# Side-chain requirements of a nanobody against a DsbD N-terminal domain protein

The surface covered by the nanobody consisted mainly of three loop segments, bordered by a single strand residue. One loop carried two acidic side chains and a tyrosine, another a phenylalanine and a proline, and the third a serine and a cysteine. They belonged to a thiol:disulfide interchange protein DsbD N-terminal domain-containing protein from Acidobacteriota. All structures and binding outcomes described here were computed, not measured.

Target sequence: MCWRAGVRVSSFARHWLAALACGAGLLAQTAGVVTVAPPPKLTARRGAEAEAKVRVQLRDGYHVNSNTPSEDYLIPLRLTWSGGPLEVAGIVYPKPVLEKYSFSPQPISVFTGDFDIVTRFRTPANAPGGPAILAGKLRYQACNHNSCLPPKTVEFRLSVSVQ

Starting nanobody (VHH) sequence: EVQLVESGGGVVQPGGSLRLSCAASGFSLEGSSLYWYRQAAGIERELIARIALTGRITYVDSVKGRFTISRDNSENTMYLQMNSLRAEDTGLYYCAAVEYNLITGMLKLYWGQGTLVTVSS

Residues were numbered sequentially along each chain, without an antibody numbering scheme. Each variant was made from, and compared with, the best design up to that point, termed the template.

## 1. L109D

L109, in the binder's CDR3, rested against target P105 and was changed to aspartate. When placed in the template, L109D shifted predicted binding very unfavorably. The variant could not be positioned reliably on the target, so its contacts were unknown. A carboxylate is costly to remove from water and was probably a poor partner for the nonpolar proline ring. The template kept L109.

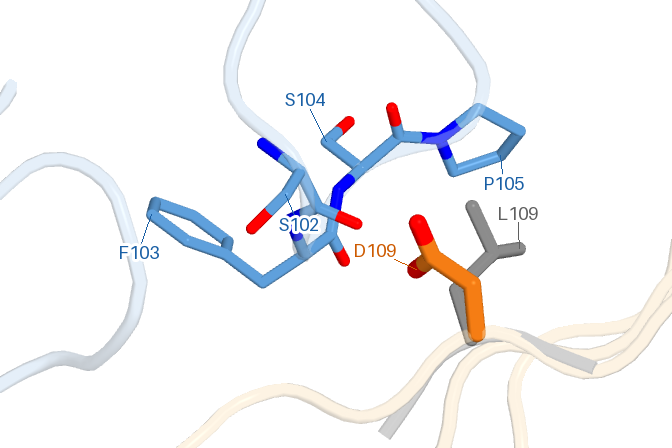
L109D, with the variant laid onto the template's pose, showing the old side chain in gray, the new one in orange, and target S102, F103, S104 and P105 in blue. The close-ups each come from a single predicted structure, whose polar contacts are dashed; only those that persist from model to model count as bonds in the text.

## 2. V98D

The second variant placed aspartate at V98, a CDR3 residue that touched both Y73 and P105 of the target. Introduced into this binder, V98D was a severe setback for predicted binding. No trustworthy complex emerged, and valine was retained. Because it spanned rings from two target loops, its replacement likely put an unpaired charge in a sheltered, nonpolar site.

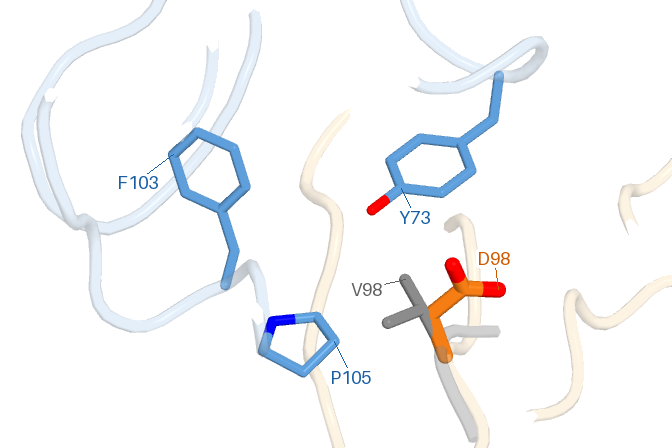
V98D, superimposed on the template's pose, beside target Y73, F103 and P105.

## 3. Y35L

Y35 in CDR1, which hydrogen-bonded to target E71 and lay against target P105, was replaced with leucine. Modeling suggested that, with Y35L, the binder lost much of its affinity for the target. The binding geometry became uncertain, and the edit was dropped. Leucine has neither a hydroxyl to offer the glutamate nor a flat ring to meet the proline, and either absence may have mattered.

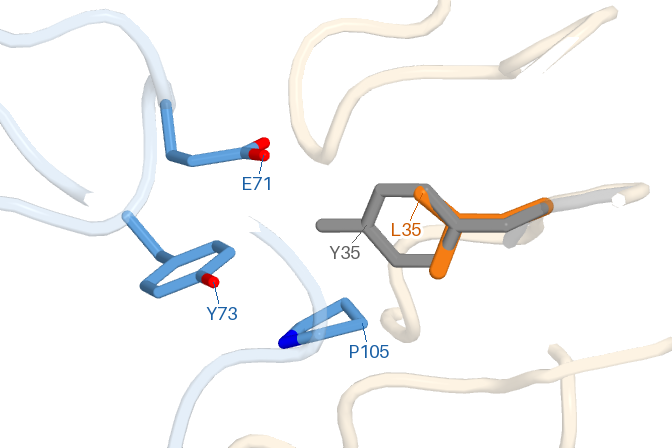
Y35L, overlaid on the template's pose, with target E71, Y73 and P105.

## 4. L107I

L107 in CDR3 reached all three target loops, through Y73, F103 and C148, and was exchanged for isoleucine. With L107I, the binder was expected to bind about as tightly as before. Isoleucine met the same three residues, suggesting that a hydrocarbon side chain of equal volume could fill the site despite different branching. The template remained unchanged.

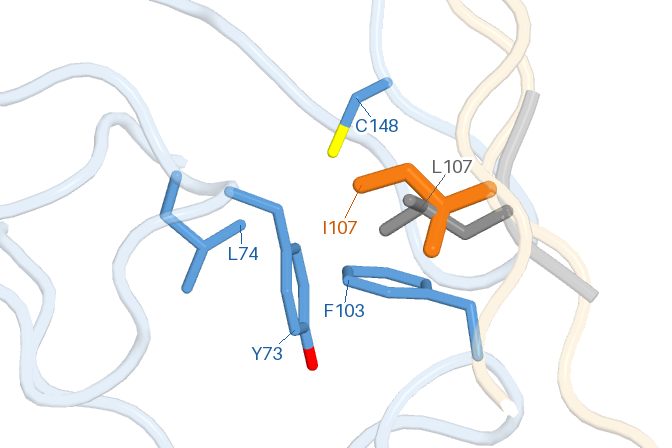
L107I among target Y73, L74, F103 and C148.

## 5. M106N

The neighboring CDR3 residue, M106, leaned on target S147 and was changed to asparagine. Within the binder, the M106N change increased predicted affinity for the target. Asparagine preserved that contact and added a hydrogen bond to the backbone of target C148. A short polar side chain apparently suited this loop, whose main chain was available for bonding. This variant became the template.

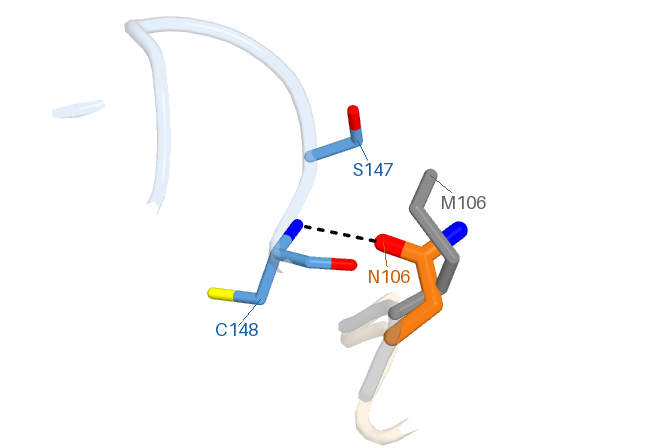
M106N beside target S147 and C148, with the previous binder laid onto the new pose.

## 6. L109Q

In the new template, binder L109 lay along target F103, S104 and P105, and it was now replaced with glutamine. Placed in this template, L109Q caused a large unfavorable shift in computed binding. No dependable arrangement of the two proteins was obtained, and leucine stayed. Since glutamine is neutral, charge alone could not account for both results at this position; the patch more likely called for a nonpolar partner.

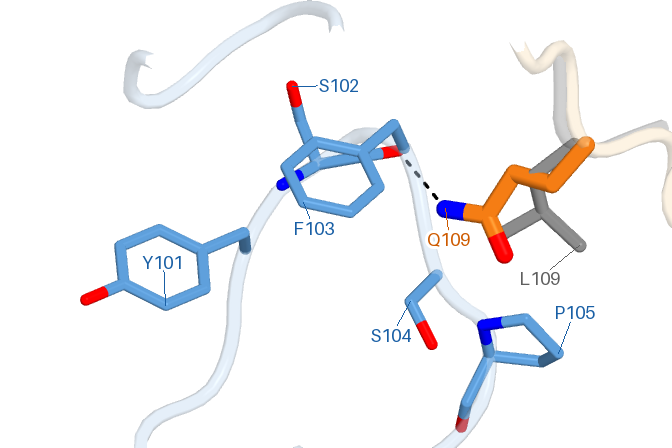
L109Q alongside the target segment from Y101 to P105.

## 7. N106F

Binder N106, which touched target S147 and bonded to the main chain of target C148, was changed to phenylalanine. Once introduced, N106F was a setback for predicted binding. The ring still contacted the serine but could not form the hydrogen bond, supporting the inference that this bond mattered more here than hydrophobic bulk. Asparagine was kept.

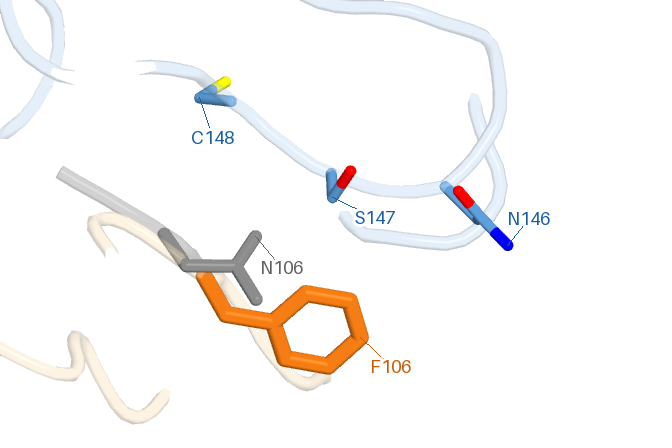
N106F near target N146, S147 and C148.

## 8. S33Y

S33, a small CDR1 residue in contact with target Y73, was replaced with tyrosine. Modeling suggested that S33Y cost the binder a great deal of affinity. The variant adopted no well-defined position on the target and was set aside. Crowding was a plausible cause, as the target tyrosine may have left too little room for a second aromatic ring.

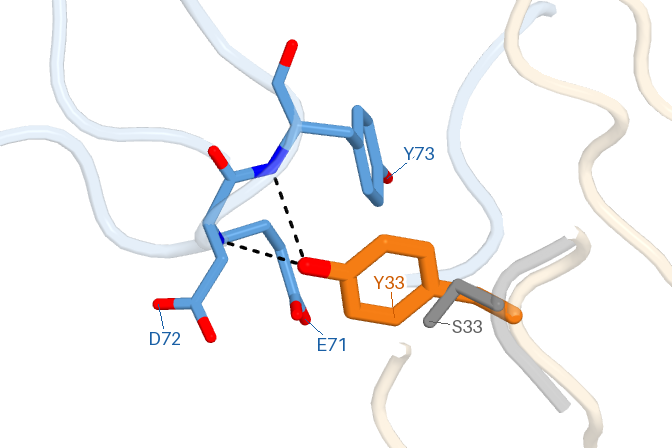
S33Y with target E71, D72 and Y73.

## 9. L53H

L53 in CDR2 packed against target Y73 while its backbone hydrogen-bonded to target D72; the edit substituted histidine. With L53H, the binder was expected to bind less tightly. Histidine touched both target residues, but the backbone bond disappeared, as did the bonds from the backbone of binder T54 to target D72 and from binder Y35 to target Y73. The rigid, more polar ring may have altered how the binder sat against this loop. L53 was retained.

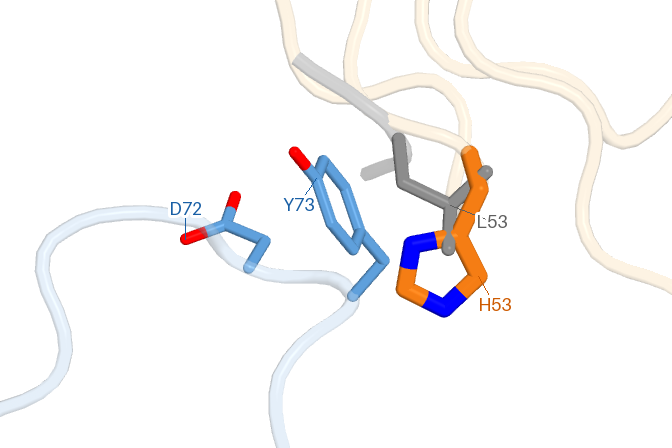
L53H next to target D72 and Y73.

## 10. Y100V

Y100 in CDR3 had hydrogen-bonded to target Q141 in the starting design, but in the current template it rested on target Y73. It was replaced with valine. The Y100V change increased the binder's modeled affinity for the target. Valine touched the same tyrosine, so the contacts did not explain the gain, although a compact side chain may have been easier to accommodate. The template now carried M106N+Y100V.

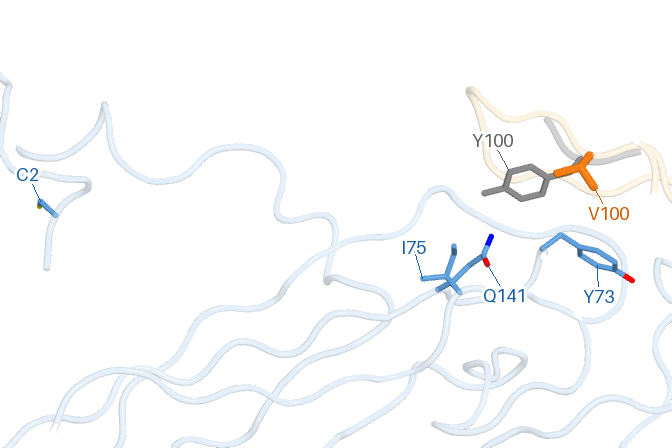
Y100V with target C2, Y73, I75 and Q141.

## 11. L107V

Binder L107, still in contact with target Y73, F103 and C148, was changed to valine. When placed in the template, L107V shifted predicted binding unfavorably. Valine met the two aromatic residues but no longer reached the cysteine, and binder Y35 lost its hydrogen bond to target Y73. Taken with L107I, this suggested that side-chain size mattered more than branching. The edit was not carried forward.

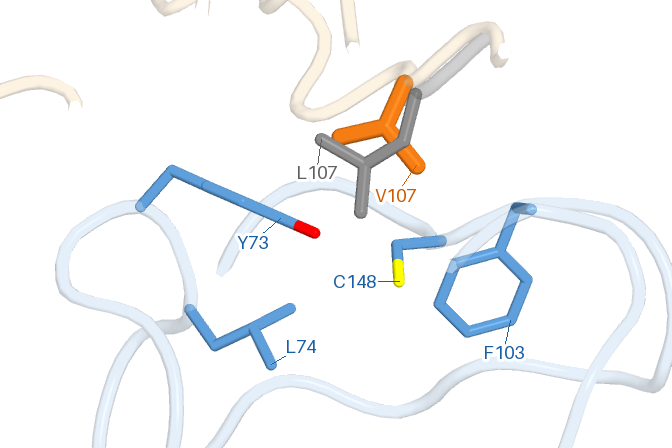
L107V amid target Y73, L74, F103 and C148.

## 12. N106D

Binder N106, hydrogen-bonded to the backbone of target C148, was exchanged for aspartate. Introduced into this binder, N106D was an essentially neutral change for predicted binding. Aspartate maintained the bond and also touched target S147. The two side chains have similar shapes and both offer an acceptor oxygen, which probably counted for more than their charge. The template kept asparagine.

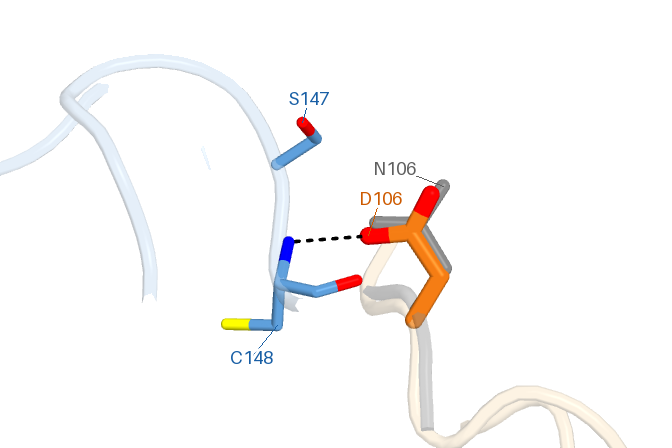
N106D beside target S147 and C148.

## 13. R50H

R50 in CDR2 formed a salt bridge with target E71 and was replaced with histidine. Modeling suggested that, after R50H, the binder roughly retained its affinity for the target. Histidine only grazed the glutamate, implying that the salt bridge contributed little overall, perhaps because its attraction was offset by the cost of drawing two charges out of water. Arginine stayed in the template.

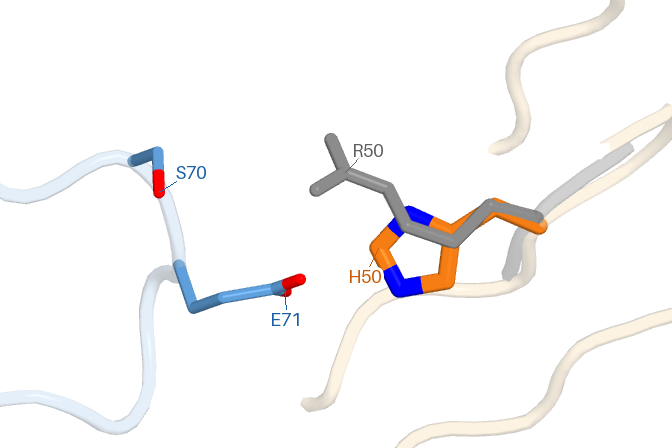
R50H with target S70 and E71.

## 14. T54K

T54 in CDR2 lay against target D72 and hydrogen-bonded to it through both backbone and side chain; it was changed to lysine. With T54K, the binder was expected to bind more tightly. Lysine kept the packing and the backbone bond but gave up the side-chain bond. No salt bridge appeared, so the contacts left the gain unexplained, though a positive charge near this acidic loop may have supplied longer-range attraction. T54K joined the template.

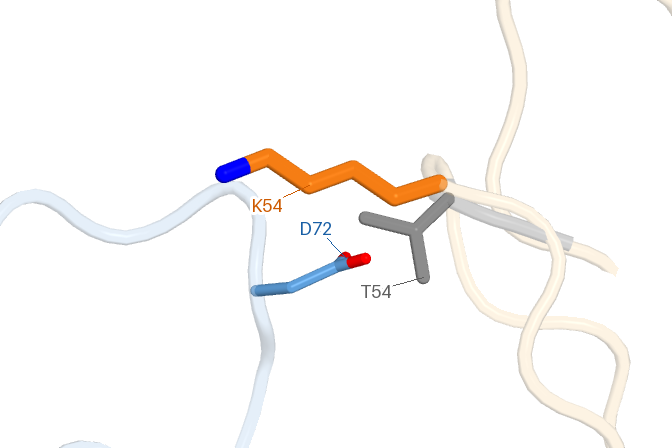
T54K next to target D72.

## 15. S33W

Binder S33, which still touched target Y73, was replaced with tryptophan. Within the binder, the S33W change sharply decreased predicted affinity. Tryptophan contacted the tyrosine and gained a hydrogen bond to target D72. However, binder L53 lost both its backbone bond to target D72 and its packing on target Y73, and binder Y35 lost its bond to that tyrosine. As suspected for S33Y, a bulky ring probably crowded the site, here at its neighbors' expense. Serine was retained.

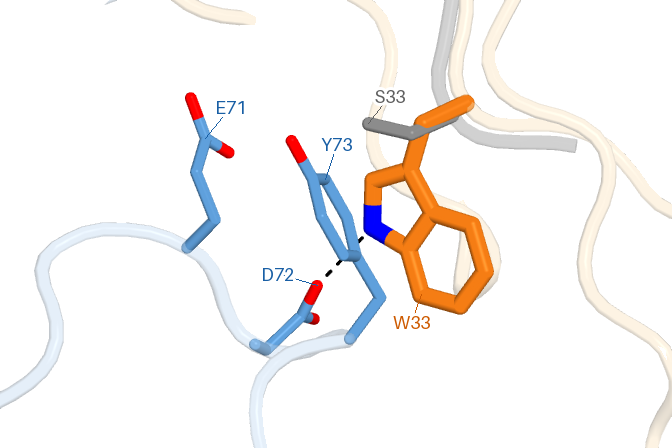
S33W with target E71, D72 and Y73.

## The final design and the target's preferences

The best design overall was M106N+Y100V+T54K. It was predicted to bind far better than the starting nanobody, and its interface was modeled with confidence.

Final sequence: EVQLVESGGGVVQPGGSLRLSCAASGFSLEGSSLYWYRQAAGIERELIARIALKGRITYVDSVKGRFTISRDNSENTMYLQMNSLRAEDTGLYYCAAVEVNLITGNLKLYWGQGTLVTVSS

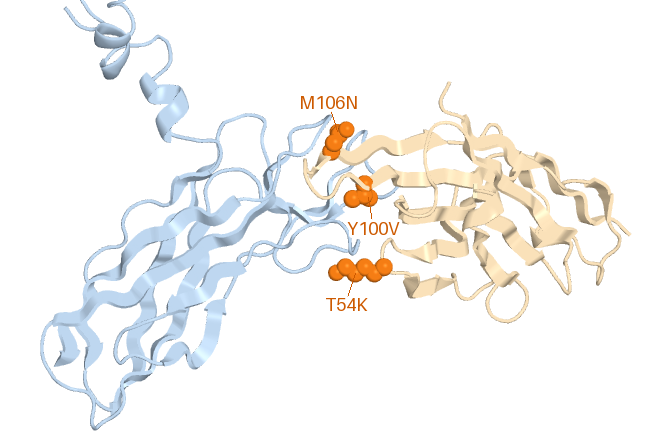
The final complex, with the target in pale blue, the binder in pale orange, and the side chains changed by M106N+Y100V+T54K as orange spheres.

The predictions favored an interface organized around target Y73, F103 and P105. These rings were best met by nonpolar side chains at binder positions 98 and 109, leucine or isoleucine at 107, and leucine at 53, with valine preferred to tyrosine at 100. Binder Y35 combined packing on the proline with hydrogen bonds to target E71 and Y73. The binder's framework residues Y37, L47 and W111 together covered target P105 and Q106, but were never varied.

Around this core, the predictions favored a short hydrogen-bonding residue, asparagine or aspartate, at binder position 106, although its bond to target C148 was not evident in the final model. Lysine was preferred to threonine at binder position 54, beside target D72, whereas the salt bridge from binder R50 appeared dispensable. On the same computed evidence, the binder substitutions to avoid were aspartate at 98, polar or charged residues at 109, leucine at 35, histidine at 53, phenylalanine at 106, a shorter side chain at 107, and large aromatic rings in place of the small serine at 33.